# Fitting a minibinder to a MerR family regulator

A lone cysteine sat on one helix of our target, a MerR family transcriptional regulator from Eubacteriales, among leucine, alanine and lysine neighbours. Our 72-residue minibinder was modelled across this patch and along a second, longer helix. Every structure and binding outcome here was computed, and none was measured.

Target: MEDIISMKKLSEQTGIKADTILYYEKIGILPRIERNNRGHRVYELKHKTRLDSIICLKKAGMSLEEIKKYLKLTISERNQMLSDHKKKLEEQMKEVQRIIEIKLKSTQN

Starting binder: SKEEEVEELKENLREAIEIVRALKKSGVNESVVKLYIFFVFLEAFLTYEQLQDSGYSEEVVELFQELLREVN

Folding the sequences together gives this model.
């Protein structure tokens, strides 16, 4: 199994530009990355997993500062933070759920 | 099992993507579709975070990205 990922492969697999990956290391979103004997950064699957999560959270409207805080939280605290975000959307979601029910009934008919 | 929960999560995400596409075809307001996407994503992401001990699932991540791509 591939345990080591180059910067090029990581960038290709995540769709994140290399400069952005380096920035994430600088600001602590990724940990300090180890280097091989030739000085090249050595990434692992856990780093790809974290980047994939960050992409999703950004697309869902979280700022980098919110994501940085999120990544330092326990699982329970993360669940609470996400649940708080959902609660802010809940009133608007009541209208959305009604629209969905009407539109899906319409297409089935 | 955790594997069954991951498979259920994948099925729920596939259904959500189809619902989003159906809503768009029906002319539902873009802001309303976006709210649905974010709500479904947050719910699914919470579930996935709780399942991380079962192992990374590349397909789940790809489904998250496919869902969120519908925002624009």
């Amino acid at each position: 199994m591939e345990d080591i990922i180059s910067m090029k492969k990581l960038s290709e697999q995540t769709g994140i530009k290399a400069d952005t990956i380096l920035y994430y290391e600088k600001i602590g979103i990724l940990p300090r990355i180890e280097r091989n004997n030739r000085g090249h950064r050595v990434y692992e699957l856990k780093h790809k997993t974290r980047l994939d999560s960050i992409i999703c959270l950004k697309k869902a409207g979280m700022s980098l500062e919110e994501i940085k805080k999120y990544l330092k939280l326990t699982i329970s605290e993360r669940n609470q933070m996400l649940s708080d975000h959902k609660k802010k959307l809940e009133e608007q979601m009541k209208e959305v759920q009604r629209i969905i029910e009407i539109k899906l009934k319409s297409t089935q008919n | 099992s955790k594997e069954e929960e991951v498979e259920e999560l994948k099925e729920n995400l596939r259904e959500a993507i189809e619902i989003v596409r159906a809503l768009k075809k029906s002319g539902v307001n873009e802001s309303v579709v976006k709210l649905y996407i974010f709500f479904v994503f947050l719910e699914a992401f919470l579930t996935y975070e709780q399942l991380q001990d079962s192992g990374y699932s590349e397909e789940v991540v790809e489904l998250f990205q496919e869902l969120l791509r519908e925002v624009n």

Substitutions were always in the binder. We compared each mutant with the reference, meaning the best design up to that point.

## 1. Tyr56Trp and Phe64Val

With Tyr56Trp and Phe64Val, computed binding fell sharply. The binder's loop residue Tyr56 had rested on target Leu45 and Thr49 and hydrogen-bonded to Lys48 and Asp52, while Phe64 only grazed the cysteine, Cys56. Losing the tyrosine hydroxyl may have mattered, but the mutant could not be placed reliably, and either substitution could have been responsible.

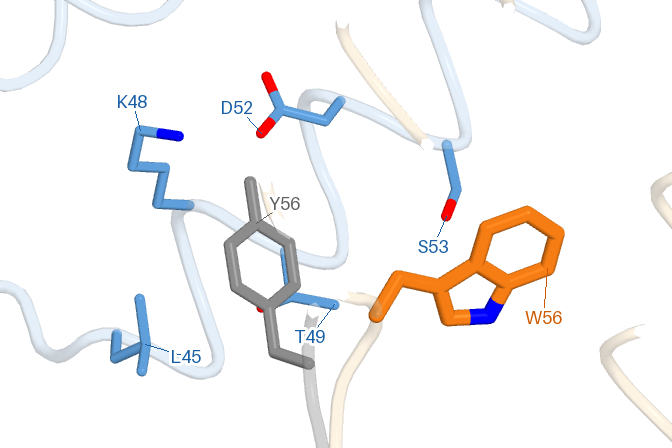
Tyr56Trp overlaid on the earlier pose near target Lys48 and Asp52, with the old side chain gray, the new one orange and target residues blue. Throughout, dashed lines are the polar contacts of just the one model drawn; the description keeps to bonds found in a majority of the models.

## 2. Tyr48Met and Gln65Lys

Tyr48Met with Gln65Lys was expected to be a much weaker binder. Tyr48, in helix 2, had no lasting target contact, and Gln65, in helix 3, only brushed target Asp52 and Cys56. Such light contacts did not explain why the model no longer found a dependable pose.

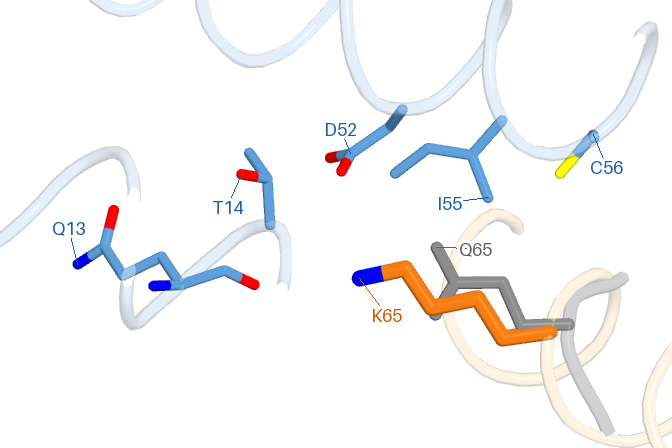
Gln65Lys overlaid on the earlier pose near target Asp52 and Cys56.

## 3. Leu42Val and Phe45Leu

Leu42Val and Phe45Leu came out behind in the prediction, with an uncertain pose. On helix 2, Leu42 had met target His85 and Lys86, and Phe45 had covered target Ser53, Leu57, Tyr70 and Leu82. Shrinking both probably left this surface underfilled.

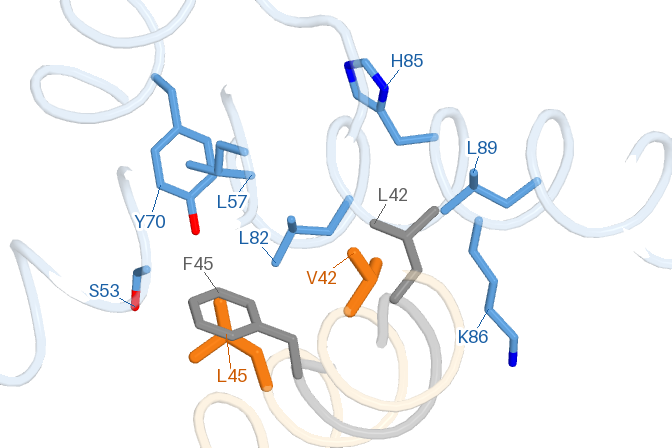
Leu42Val and Phe45Leu with target Leu57, Leu82, His85 and Lys86.

## 4. Val32Thr and Leu68Lys

Val32Thr plus Leu68Lys was far less likely to bind, by the model, and had no settled pose. Val32 had lain against target Val96 and Ile99, and Leu68 against target Cys56 and Lys59. Both contacts became more polar, and a positive charge beside Lys59 was a plausible liability.

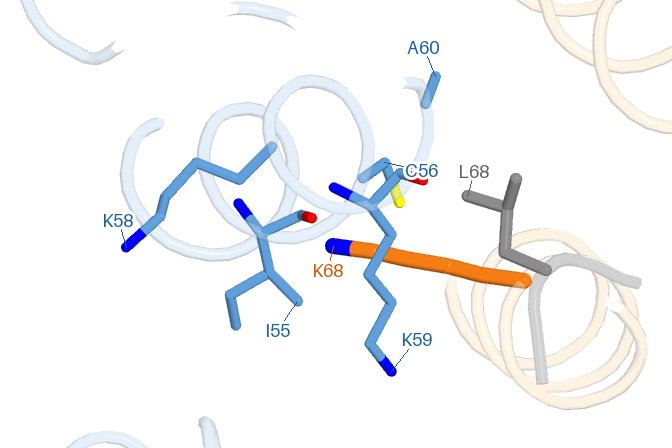
Leu68Lys overlaid on the earlier pose near target Cys56 and Lys59.

## 5. Leu42Phe

Leu42Phe sent computed binding up sharply and became the reference. The ring kept leucine's contacts with target His85 and Lys86 and also reached Ala60, Met62, Leu82 and Leu89. It apparently filled a hydrophobic space between the target's helices, outweighing the loss of salt bridges to target Lys86 and Arg78.

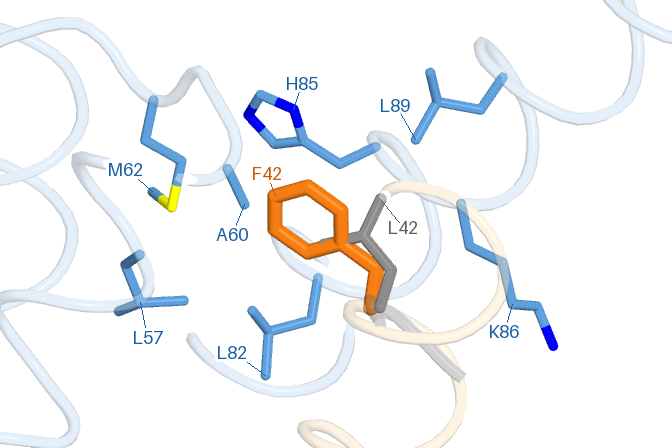
Leu42Phe among target Ala60, Met62, Leu82, His85, Lys86 and Leu89.

## 6. Leu35Ile and Glu62Lys

Leu35Ile with Glu62Lys was expected to help, and we carried both forward. In the reference, Leu35 touched target Gln92 and Met93; isoleucine added Val96. Neither residue at binder position 62 held a target contact. Better nonpolar packing was a reasonable explanation, though the charge reversal could also have contributed.

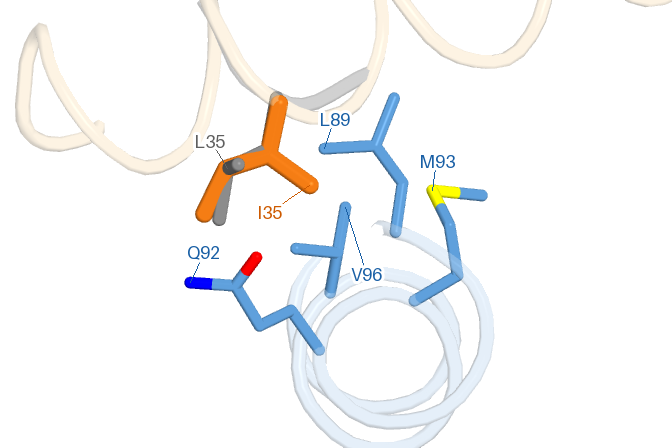
Leu35Ile beside target Gln92, Met93 and Val96.

## 7. Leu46Ile and Val61Leu

Leu46Ile and Val61Leu came out ahead in the prediction, giving a new reference. Position 46 still met target Asn79, Leu82 and Ser83, and position 61 still met target Thr49, Asp52 and Ser53. Binder Glu58 gained a salt bridge to target Lys48, so the pair may have subtly reseated helix 3.

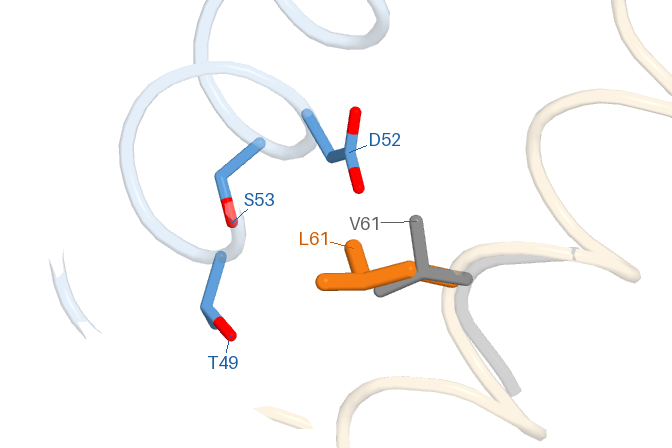
Val61Leu beside target Thr49, Asp52 and Ser53.

## 8. Tyr36Ile

Tyr36Ile was expected to hurt badly. The tyrosine, on helix 2, had spanned target Met93, Val96 and Ile100, whereas isoleucine only just reached Met93. Binder Ile19, Leu23 and Val28 also lost contacts, suggesting that the ring supported this whole end of the interface.

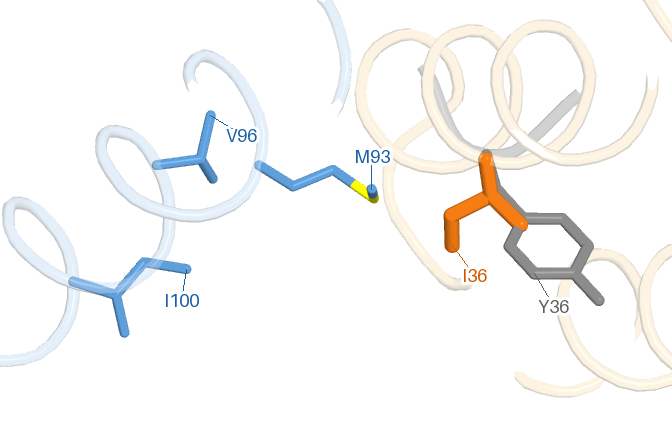
Tyr36Ile facing target Met93, Val96 and Ile100.

## 9. Val32Met

Val32Met left computed binding essentially unchanged, and we kept the reference. Methionine retained target Val96 and Ile99 and added Glu95, while binder Ile19 and Val28 let go of target Leu104 and Lys103. The extra length seemed to bring no net benefit.

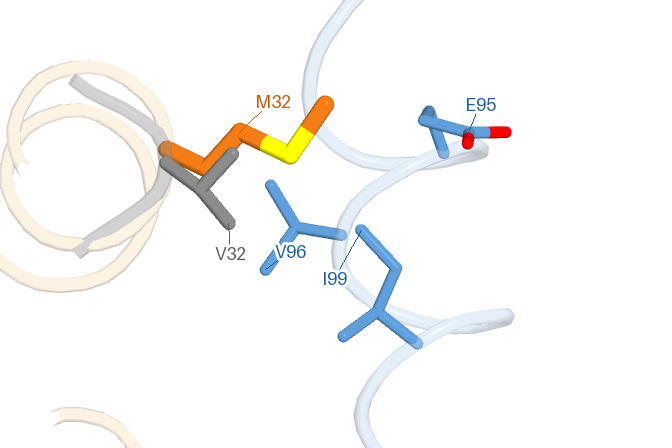
Val32Met with target Glu95, Val96 and Ile99.

## 10. Val32Glu and Ile46Leu

Val32Glu with Ile46Leu came out level in the prediction and was not adopted. The glutamate still lay on target Val96 and Ile99, despite the like charge of nearby Glu95, and leucine kept isoleucine's partners. Both positions appeared to have some latitude, unless opposite effects cancelled.

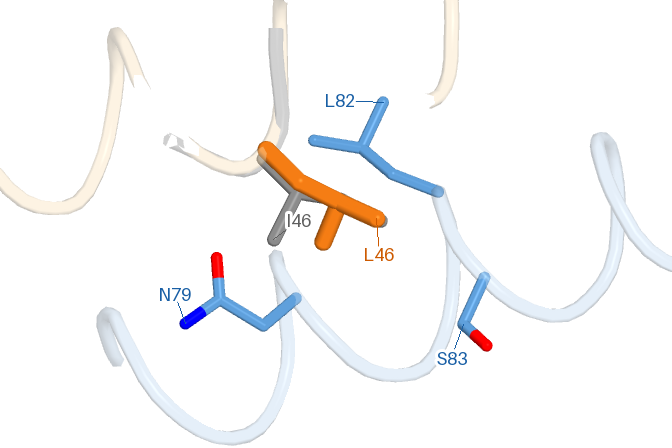
Ile46Leu with target Asn79, Leu82 and Ser83.

## 11. Glu43Pro and Ile46Ala

Glu43Pro and Ile46Ala made a far weaker predicted binder, with no trustworthy pose. In this reference Glu43 formed a salt bridge with target Lys86, which proline could not supply. Proline may also have distorted helix 2, while alanine offered little to cover target Asn79, Leu82 and Ser83.

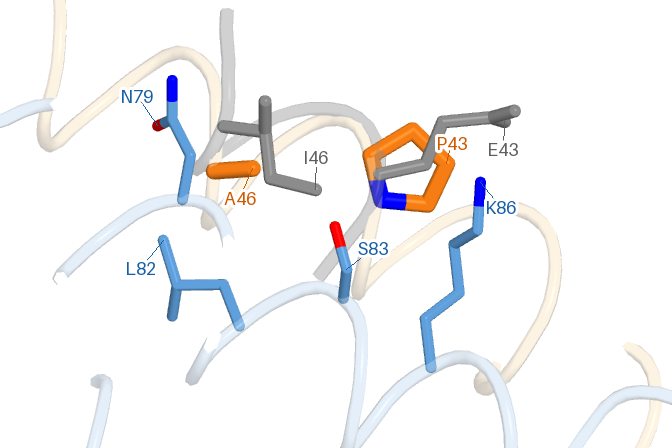
Glu43Pro and Ile46Ala overlaid on the earlier pose near target Leu82 and Lys86.

## 12. Phe45Tyr and Glu49Arg

After Phe45Tyr and Glu49Arg, computed binding dropped steeply and the pose became uncertain. Phe45 had sat against target Leu57 and Leu82, an awkward setting for a hydroxyl. Glu49 had hydrogen-bonded to target Tyr70 and paired with Arg78, which an arginine would probably repel. We could not separate the two effects.

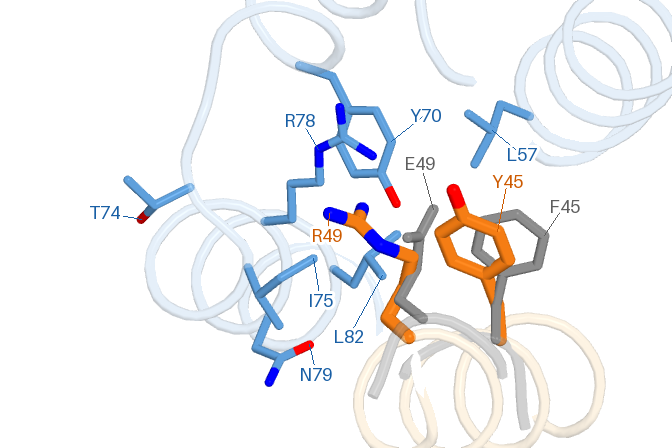
Phe45Tyr and Glu49Arg overlaid on the earlier pose near target Leu57, Tyr70, Arg78 and Leu82.

## 13. Phe41Lys and Gln65Met

Phe41Lys with Gln65Met was much less likely to bind, by the model, which could not dock it convincingly. Phe41, on helix 2, had covered target Cys56, Leu57 and Ala60, and Gln65 by now hydrogen-bonded to target Asp52. Putting a charge on that nonpolar patch and removing the hydrogen-bonding amide could both have been costly.

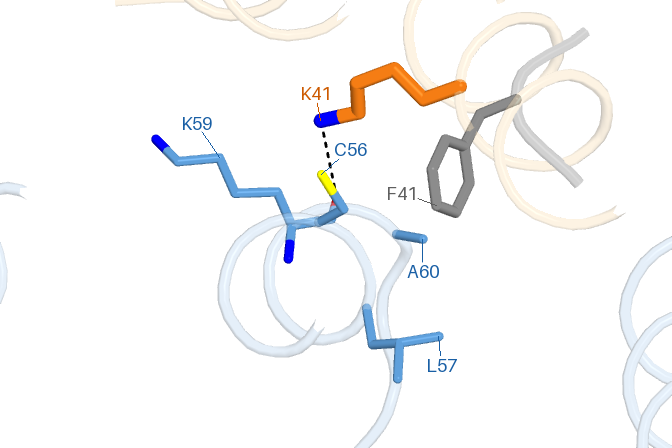
Phe41Lys near target Cys56, Leu57 and Ala60.

## 14. Phe42Gln

Phe42Gln fell far behind in the prediction. Glutamine held on to target His85 and Lys86 but lost Ala60, Met62 and Leu82. Together with the earlier leucine, this suggested that the space needed a large nonpolar side chain.

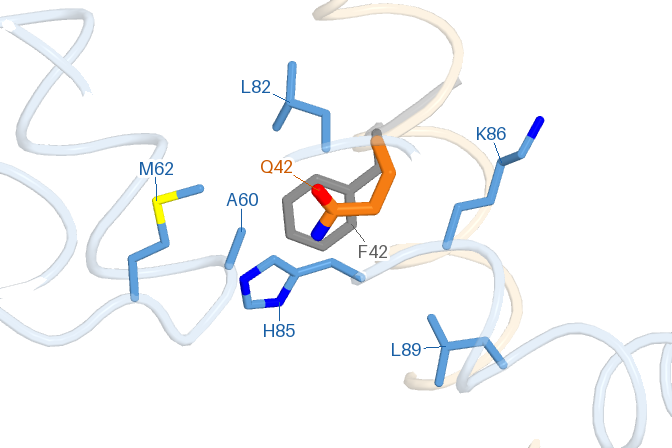
Phe42Gln among target Ala60, Met62, Leu82, His85 and Lys86.

## 15. Phe41Trp

Phe41Trp was expected to be a much weaker binder. Tryptophan touched the same target residues, Cys56, Leu57 and Ala60, and binder Leu61 lost target Ser53. The larger ring may have crowded the site, but the contacts alone did not account for so large a drop.

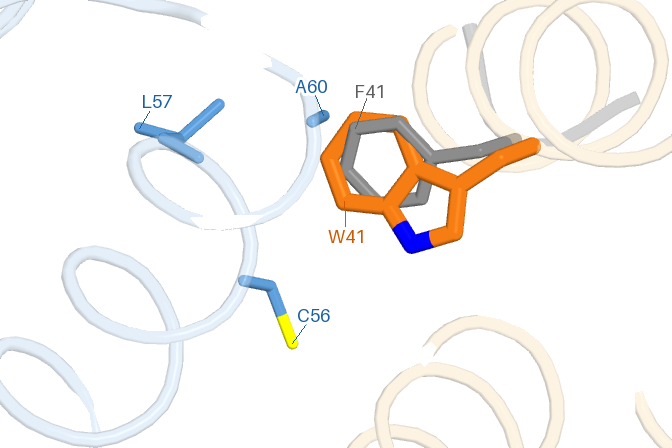
Phe41Trp against target Cys56, Leu57 and Ala60.

## 16. Val32Phe and Glu43Arg

For Val32Phe with Glu43Arg, computed binding went down a long way. Phenylalanine kept valine's partners, target Val96 and Ile99. Arginine still touched target Lys86 but replaced the salt bridge with a like charge. That was the likelier cause, although the ring's bulk was never tested alone.

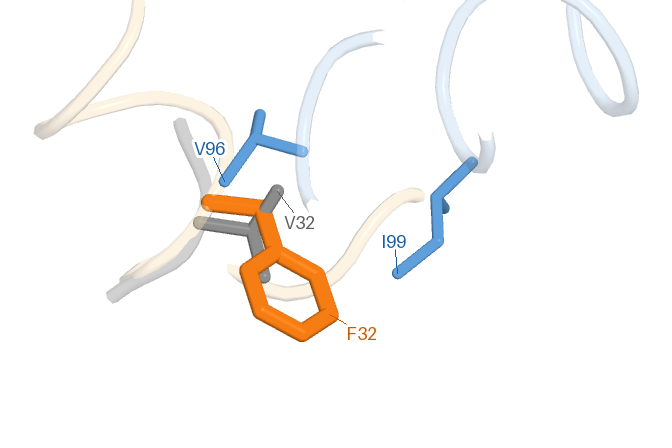
Val32Phe beside target Val96 and Ile99.

## 17. Phe41Tyr and Leu68Asn

Phe41Tyr and Leu68Asn were expected to hurt severely. Tyrosine kept target Ala60 but left Cys56 and Leu57 for Lys59. Asparagine hydrogen-bonded to target Lys59, giving up leucine's packing against it and Cys56. The new bond apparently could not make up for uncovering the cysteine patch.

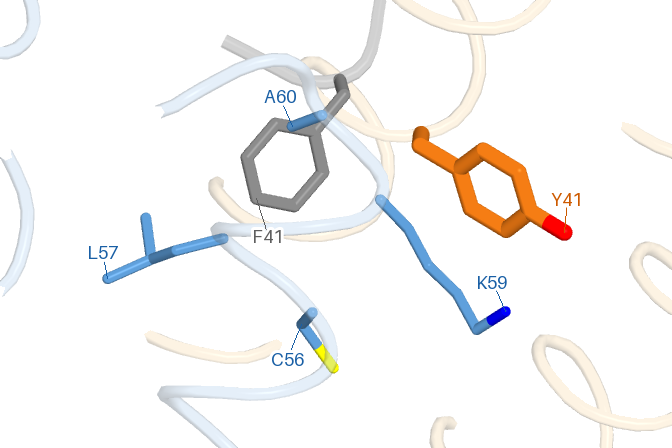
Phe41Tyr with target Cys56, Leu57, Lys59 and Ala60.

## What the predictions favored

The best design was the seventh mutant, which carried Leu35Ile, Leu42Phe, Leu46Ile, Val61Leu and Glu62Lys. Its interface was modelled with confidence, and its predicted binding was far better than at the start.

Final binder: SKEEEVEELKENLREAIEIVRALKKSGVNESVVKIYIFFVFFEAFITYEQLQDSGYSEEVLKLFQELLREVN

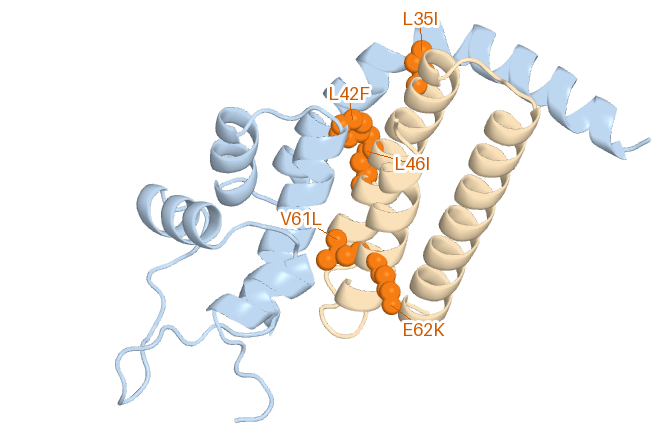
The final complex, with the target pale blue, the binder pale orange and side chains that differ from the start as orange spheres.

The predictions favored a row of aromatic rings on binder helix 2, and single substitutions made the clearest case. Phe42 reached between target Met62 and Leu82, where leucine and glutamine fell short. Phe41 covered target Cys56, Leu57 and Ala60, where tryptophan fared much worse. Tyr36 spanned target Met93, Val96 and Ile100, which isoleucine could not do.

Paired substitutions gave more tentative support to Phe45 beside target Leu57 and Leu82, and to aliphatic side chains at binder positions 35, 46, 61 and 68. They also favored keeping Glu43 and Glu49 opposite target Lys86 and Arg78. Position 32 accepted some variety.

The models argued against shrinking the central rings, bringing polar groups onto the cysteine patch, putting proline in helix 2, and facing the target's lysines and arginines with more positive charge.